# Nanobody substitutions at the surface of a Carnobacterium helix-turn-helix regulator

A binder at this site has to cover nonpolar side chains that lie among glutamates, lysines and glutamines, without burying those polar groups unpartnered. The target is a helix-turn-helix transcriptional regulator from Carnobacterium, possibly one domain of it, and the site spans helices and loops. The binder is a 120-residue nanobody. Every structure and binding effect described here is computed, and none is measured.

Target sequence: MWLQIRKGVGAMNLISKLRKEQGISQKQLGKLLNVGQQCISSWENERTNPTPFQMQQMEELFKVKKEKIFSVIFYGKEREFKSEK

Starting nanobody: QVQLQESGGGLVQPGGSLRLSCAASGSISSNLNMGWYRQTPGNQRELVATIFSIGATVYADSLKGRFTISRENAENTVYLQMNSLKPEDTAIYYCKYLRTSYSGDTYAYWGQGTQVTVSS

This is the structural model for those sequences.
Amino acid sequence: MWLQIRKGVGAMNLISKLRKEQGISQKQLGKLLNVGQQCISSWENERTNPTPFQMQQMEELFKVKKEKIFSVIFYGKEREFKSEK
Amino acid sequence: QVQLQESGGGLVQPGGSLRLSCAASGSISSNLNMGWYRQTPGNQRELVATIFSIGATVYADSLKGRFTISRENAENTVYLQMNSLKPEDTAIYYCKYLRTSYSGDTYAYWGQGTQVTVSS
Repeated sequence: MWLQIRKGVGAMNLISKLRKEQGISQKQLGKLLNVGQQCISSWENERTNPTPFQMQQMEELFKVKKEKIFSVIFYGKEREFKSEK
Repeated sequence: QVQLQESGGGLVQPGGSLRLSCAASGSISSNLNMGWYRQTPGNQRELVATIFSIGATVYADSLKGRFTISRENAENTVYLQMNSLKPEDTAIYYCKYLRTSYSGDTYAYWGQGTQVTVSS
């Protein structure tokens, strides 16, 4: 298992960052968006994507443009630092 | 740039009620995500309640509906109504204002805290 260092660009979306800055858990965010905790976890880990409606809900909740929250979906993935070595 | 003024703390008997207020002033945006946290000696601040600018609220699970957060719409003021107070609710209560830009930058502002003491 190699160590991945994330400096400025690590997460593919901002859901976890924004949620933690609000002080709320994945379960609490799920209640706000009418989805389960596992759905939030799946979005944060990019196993699934929210719908366009759910992306808009998050823009309204966090007051951050959905294109910024989900930059990979809208603009493609920026190359992360690839390695340590 | 942002100042938070808490009020309403004090000494109360178990089973009593208090209402905390937090007024925000200065460079306040329409993005008024505000909340209450509390802290006991030797522990980290824990979330009590948050109210988002769209009106949605979140409460710590341990409160079981005893506390209610609300906001005056035209005033940058949030309230925490605390009912059925228990000695375990004794803490310093802090107001937090979280300003989030549409670009994803966030800035947190904290008040100085107000002491709540529940004791006979």

Numbering is sequential along each chain rather than by an antibody scheme. All substitutions are in the binder, and each mutant is compared with the parent, the best design up to that point.

## CDR3 and the nonpolar face of CDR2

The first mutant has tyrosine in place of Lys96 and tryptophan in place of Ser103. Per the model, the pair probably lowers affinity sharply. In the parent, Lys96 hydrogen-bonds to the backbone of target Glu21, while Ser103 only grazes target Val64 and Lys68. The mutant has no reliable bound structure. Losing the lysine's bond or accommodating a bulky indole could each be responsible.

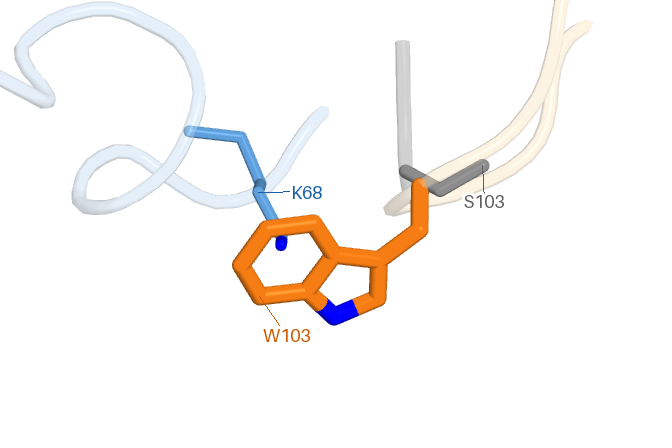
Tryptophan in place of Ser103 near target Lys68, overlaid on the parent's pose, with the old side chain gray, the new one orange and target residues blue. Each close-up shows one of several predicted models, with close polar atoms joined by dashes; a bond that most other predictions lack is treated as absent in the text.

With tyrosine in place of each of Phe52, Ser103 and Gly104, interaction with the target is predicted to be strongly disfavored. Phe52 normally rests against target Gln22, Leu32 and Leu61, and the Gly104 backbone bonds to target Lys17. The model cannot place this mutant with confidence. A hydroxyl may be unwelcome among the leucines, or the added rings may distort CDR3.

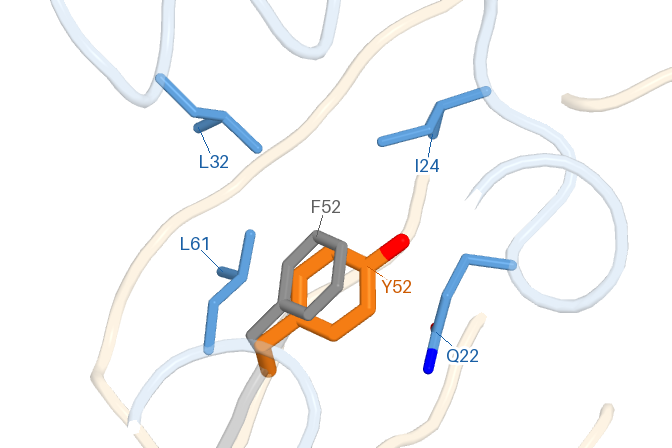
Tyrosine in place of Phe52, overlaid on the parent's pose, with target Gln22, Ile24, Leu32 and Leu61.

Asparagine in place of Phe52, aspartate in place of Ser103 and serine in place of Gly104 are together predicted to be strongly affinity-reducing. These small polar residues at the same positions also yield no dependable complex. Asparagine would cover the target's leucines poorly, although the CDR3 substitutions may contribute.

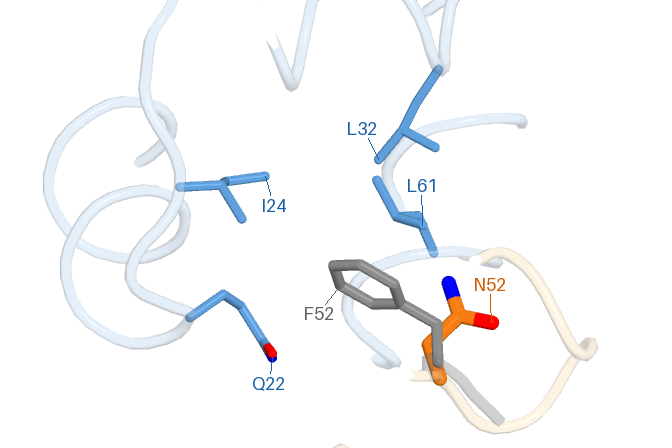
Asparagine in place of Phe52, overlaid on the parent's pose, with target Gln22, Ile24, Leu32 and Leu61.

Glycine in place of Ala56 and lysine in place of Tyr102 leave the binder's modelled hold far looser. Ala56 hardly reaches target Leu32, but Tyr102 lies along the target's Lys63–Val64–Lys65 stretch and pairs with it backbone to backbone. The mutant's placement is uncertain. Repulsion between the new lysine and the target's lysines is plausible, as is extra flexibility in CDR2 from the glycine.

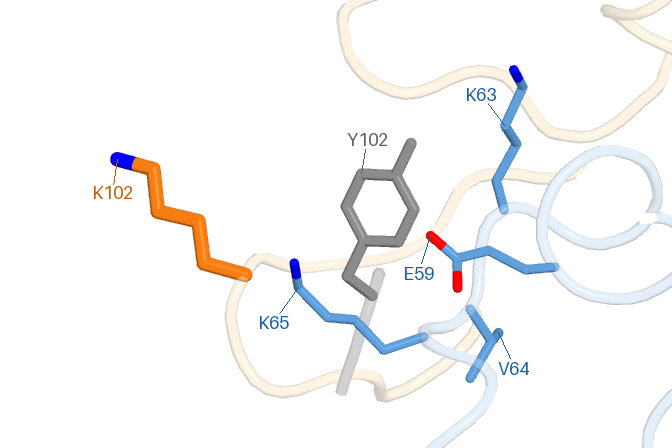
Lysine in place of Tyr102, overlaid on the parent's pose, with target Glu59, Lys63, Val64 and Lys65.

Phenylalanine in place of Asn33, leucine in place of Phe52 and lysine in place of Tyr102 probably lower affinity greatly, per the model. Asn33 and Phe52 both touch target Gln22 in the parent, so the mutant reshapes that region while again putting positive charge beside the target's lysines. No credible binding mode emerges, and the three effects cannot be separated.

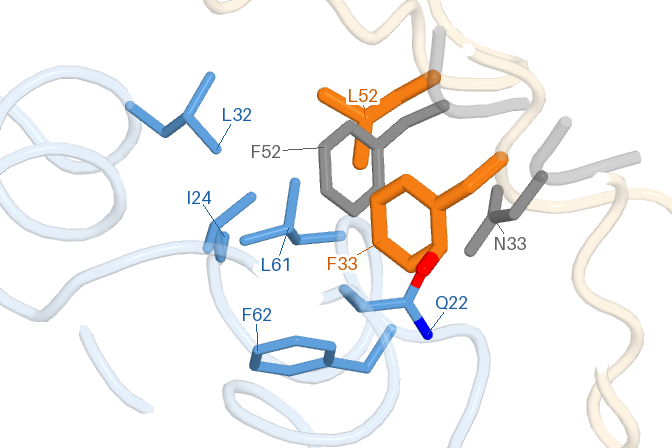
Leucine in place of Phe52 and phenylalanine in place of Asn33, with target Gln22, Ile24, Leu32, Leu61 and Phe62.

In the mutant with tyrosine in place of Leu98 and alanine in place of Tyr102, binding is predicted to be heavily disfavored. Leu98 sits against target Glu21 and Gln22, where an aromatic ring may not fit, and alanine removes most of the side chain that meets target Lys63 to Lys65. The model finds no trustworthy arrangement of the two proteins.

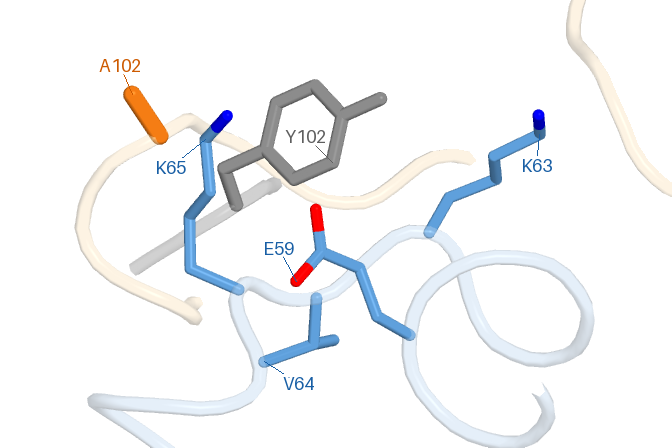
Alanine in place of Tyr102, with target Glu59, Lys63, Val64 and Lys65.

Leucine in place of Ile54 with serine in place of Thr100 is affinity-reducing in the prediction. Ile54 contacts target Glu60 and Leu61, whereas leucine only brushes Glu60. Ser100 trades threonine's contact with target Val64 for one with Lys63 and a hydrogen bond to the Phe62 backbone. The new bond apparently does not offset the other changes, and the starting design remains the parent.

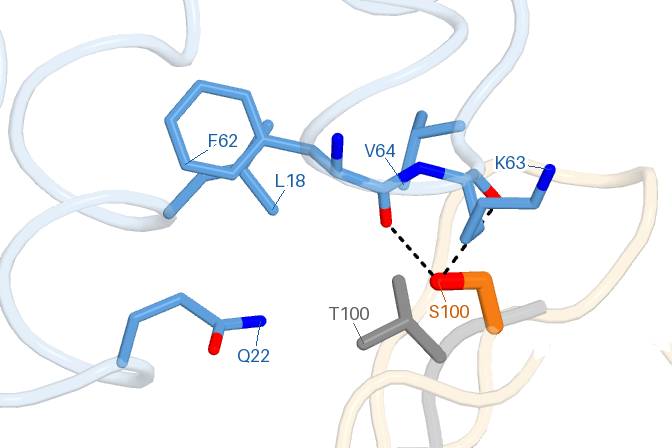
Serine in place of Thr100, with target Leu18, Gln22, Phe62, Lys63 and Val64.

## CDR1 and target Gln22

Serine in place of Asn33 leaves the predicted hold on the target tighter. Asparagine merely lies against target Gln22, while the shorter serine hydrogen-bonds to it. Nearby, binder Leu32 gains contact with target Gln22 and Phe62, and the backbone of binder Asn31 bonds to target Lys63. The smaller side chain seems to let CDR1 settle closer, outweighing the lost contacts of Leu98 with target Glu21 and of Thr100 with target Val64. This mutant becomes the parent.

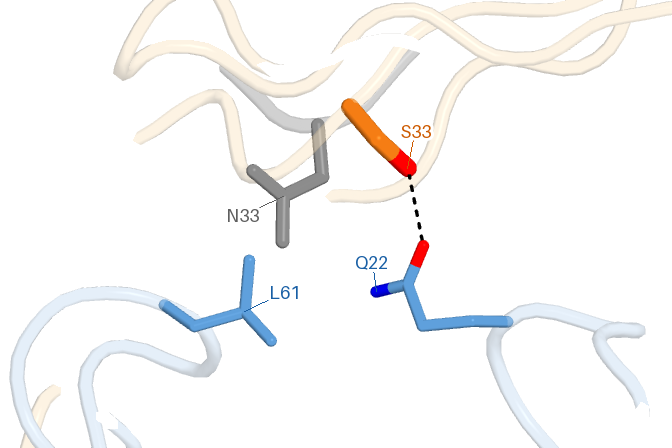
Serine in place of Asn33, with target Gln22 and Leu61.

Per the model, asparagine in place of Ser33 together with leucine in place of Tyr102 probably lowers affinity. Asn33 bonds to the backbone of target Leu61, but the side-chain bond to Gln22 and the recent gains of binder Asn31 and Leu32 disappear. Binder Leu98 and Thr100 recover their earlier contacts, and Thr50 bonds to the target Gln22 backbone. Leu102 scarcely meets target Lys65. The reversal in CDR1 could explain the decline, though the leucine may add to it.

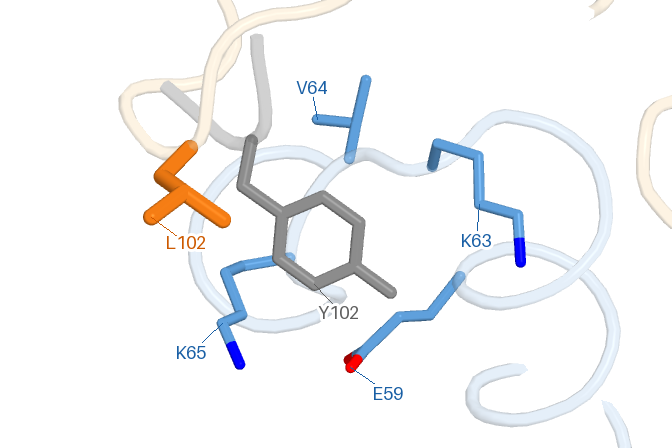
Leucine in place of Tyr102, with target Glu59, Lys63, Val64 and Lys65.

## CDR2 and the outer part of CDR3

With glycine in place of Phe52 and leucine in place of Val58, the computed interaction is strongly disfavored. Val58 contacts target Ile24, Gln28 and Leu32, so it shares a largely nonpolar patch with Phe52. A slightly larger aliphatic residue is unlikely to fill the space left by a whole ring, and the complex is no longer well defined.

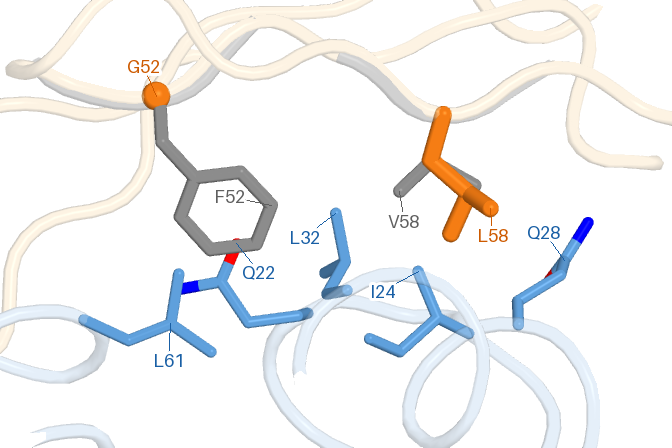
Glycine in place of Phe52 and leucine in place of Val58, overlaid on the parent's pose, with target Gln22, Ile24, Gln28, Leu32 and Leu61.

Proline in place of Tyr102 is predicted to be roughly affinity-neutral. Tyrosine touches target Lys63 and Lys65, whereas proline makes no persistent contact, and binder Asn31 loses its backbone bond to Lys63. The tyrosine therefore appears dispensable in the Ser33 background, which cautions against blaming earlier declines simply on loss of its ring. The parent is retained.

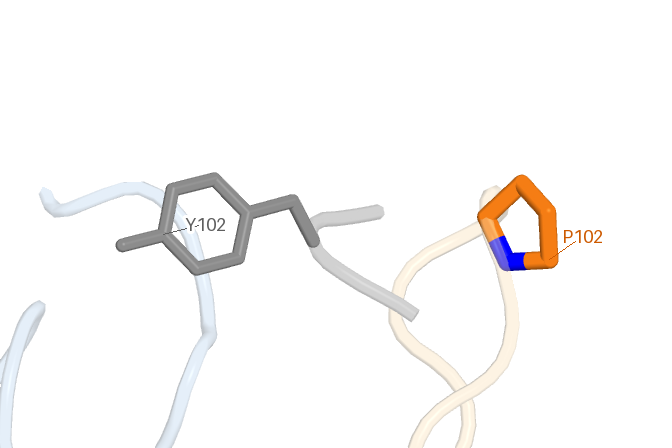
Proline in place of Tyr102, with the parent overlaid on the mutant's pose and no target residue near enough to draw.

Leucine in place of Ile54, glutamate in place of Leu98 and aspartate in place of Thr100 leave the expected hold much looser. In the parent these positions touch target Leu61, Gln22 and Lys63, respectively, but the mutant has no convincing bound orientation. Both new carboxylates would lie in the vicinity of target Glu21, making repulsion a reasonable, untested explanation.

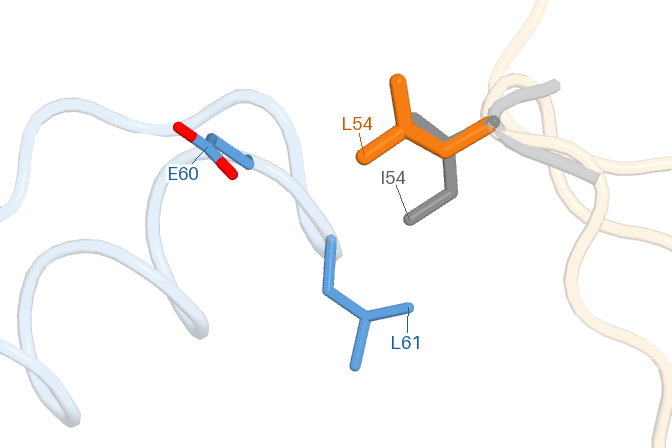
Leucine in place of Ile54, overlaid on the parent's pose, with target Glu60 and Leu61.

Arginine in place of Ile54 with asparagine in place of Thr57 probably lowers affinity substantially, according to the model. Arg54 gives up isoleucine's contact with target Leu61 and lies against Glu60 without forming a salt bridge. Position 57 only skims target Leu32 in either form. An unpaired charge may be costly here, but these modest contact changes do not account for the size of the drop.

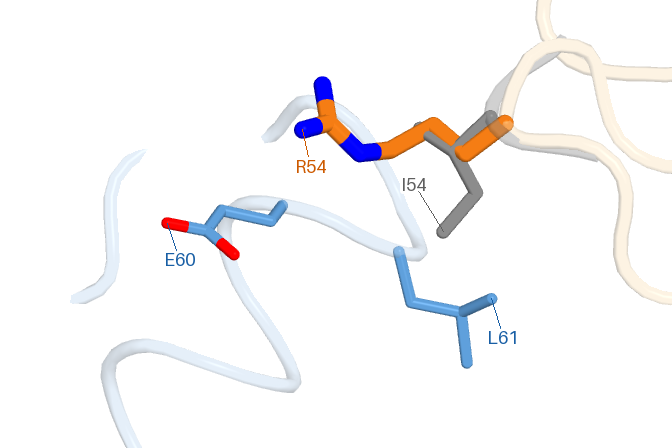
Arginine in place of Ile54, with target Glu60 and Leu61.

For tyrosine in place of Phe52 and isoleucine in place of Val58, interaction is predicted to be markedly disfavored. These conservative substitutions add just a hydroxyl and a methyl group over the patch around target Ile24, Leu32 and Leu61, yet the model cannot settle on a complex. The fit there seems close, though either addition could be the cause.

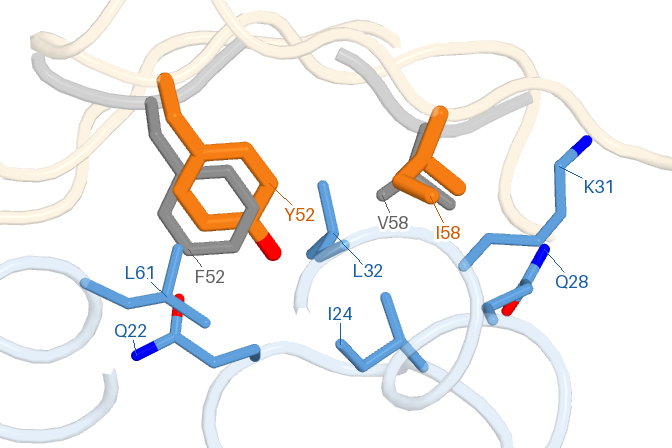
Tyrosine in place of Phe52 and isoleucine in place of Val58, with target Gln22, Ile24, Gln28, Lys31, Leu32 and Leu61.

Alanine in place of Ser103 is about affinity-neutral in the model. The serine's backbone bonds to target Lys68 in this parent, while alanine keeps only a glancing contact. Neither that bond nor the hydroxyl appears to matter much, and the substitution is not carried forward.

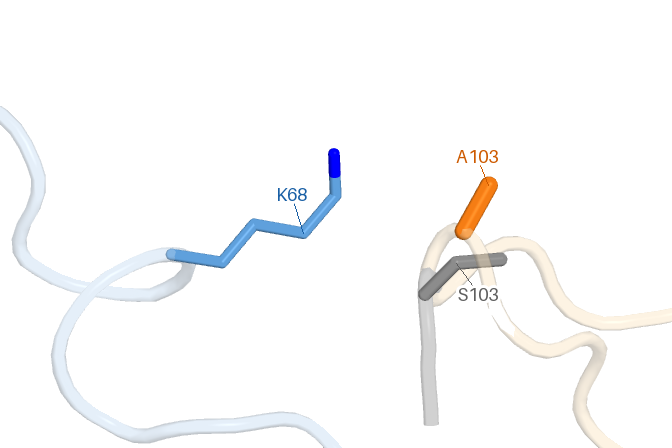
Alanine in place of Ser103, with target Lys68.

Tyrosine in place of Ile54, serine in place of Leu98 and tryptophan in place of Tyr102 leave the predicted hold about as it was. Tyr54 adds a bond to the backbone of target Leu61, and Ser98 bonds to target Gln22. Trp102 spreads over target Glu59 and Lys63 to Lys65, pairing with the Lys65 backbone. Binder Thr100 shifts to bond with the target's Phe62 and Lys63 backbone, but binder Phe52 loses target Leu61. That loss may cancel the gains, and the parent is unchanged.

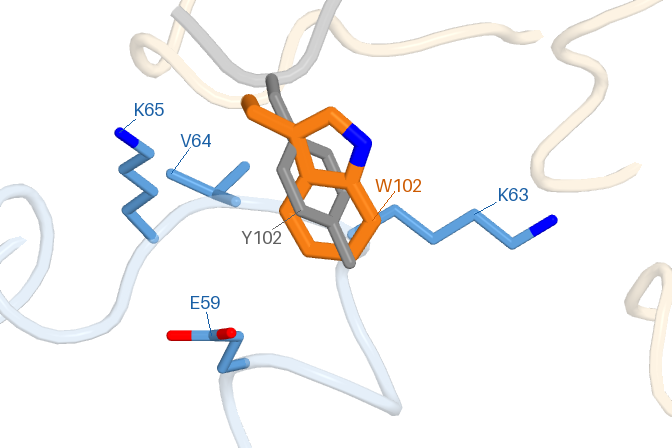
Tryptophan in place of Tyr102, with target Glu59, Lys63, Val64 and Lys65.

## Around target Glu21 and Lys63

Per the model, tyrosine in place of Ser53 with arginine in place of Thr100 probably boosts affinity. Tyr53 exchanges serine's hydrogen bond to target Lys63 for packing against it. Where threonine only touched Lys63, Arg100 forms a salt bridge with target Glu21, bonds to the Phe62 and Lys63 backbone, and lies on Val64. Binder Leu32 loses target Gln22 and Phe62, and Tyr102 loses Lys63. Arginine's reach and charge plausibly suit this spot, although its effect is not isolated from the tyrosine's. Both substitutions enter the parent.

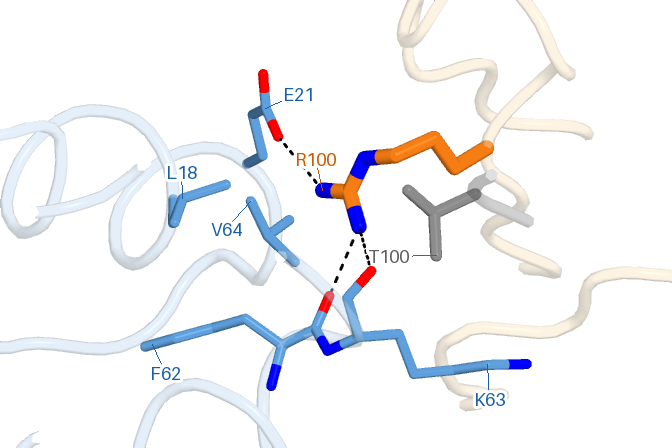
Arginine in place of Thr100, with target Leu18, Glu21, Phe62, Lys63 and Val64.

With threonine in place of Ile54, serine in place of Leu98 and tyrosine in place of Thr106, interaction is predicted to be favored. Thr54 keeps target Glu60 but releases Leu61, and Ser98 only grazes target Gln22. Tyr106 packs against target Glu21 as threonine did, with its hydrogen bond now going to that residue's backbone. Binder Leu32 regains target Gln22 and Phe62, and Arg100 now packs against target Lys63. The smaller residues may let their neighbors seat better, but no single substitution can be credited. All three are kept.

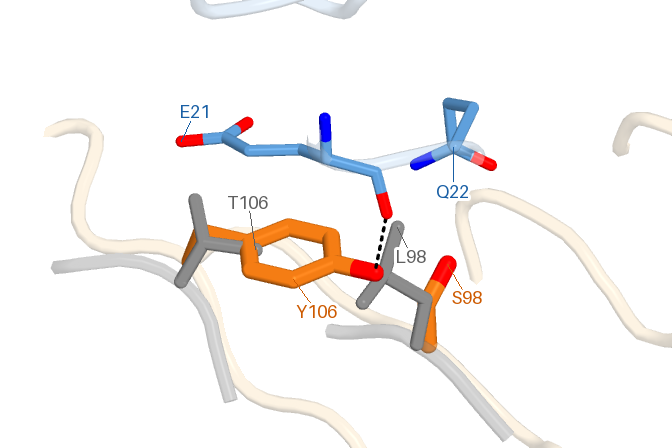
Tyrosine in place of Thr106 and serine in place of Leu98, with target Glu21 and Gln22.

## The resulting interface

The last mutant is the best design overall, with a confidently modelled interface and predicted binding far better than that of the starting nanobody. It carries Ser33, Tyr53, Thr54, Ser98, Arg100 and Tyr106.

Final nanobody: QVQLQESGGGLVQPGGSLRLSCAASGSISSNLSMGWYRQTPGNQRELVATIFYTGATVYADSLKGRFTISRENAENTVYLQMNSLKPEDTAIYYCKYSRRSYSGDYYAYWGQGTQVTVSS

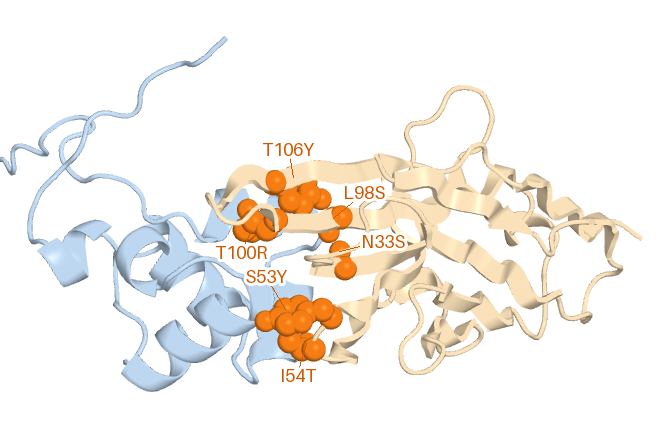
The final complex, with the target pale blue, the binder pale orange and the side chains that differ from the start as orange spheres.

The predictions favor keeping binder Phe52 and Val58 over the target's Ile24, Leu32 and Leu61. Every mutant altering either has much weaker predicted binding, though each carries more than one substitution. They also favor a small hydrogen-bonding residue at binder position 33, facing target Gln22, the only gain traced to a single substitution.

Around target Glu21, the preferred combination is a long cation at binder position 100, Lys96 and Tyr106 bonded to the target backbone, and a small residue at 98. Beside target Glu60 and Lys63, it is an aromatic residue at binder position 53 and a compact one at 54. Further support comes from binder Asn31 and Leu32 near target Lys63, Tyr37 at the Gln22 backbone, Tyr59 at Gln28, and a salt bridge from framework Asp61 to target Lys27.

Binder positions 102 and 103 tolerate some change without predicted gain. On the evidence of combined substitutions, the predictions favor avoiding acidic residues at 98 and 100, arginine at 54, lysine at 102 and large rings at 103, along with any new contact made at the expense of the nonpolar packing of CDR2 residues 52 and 58.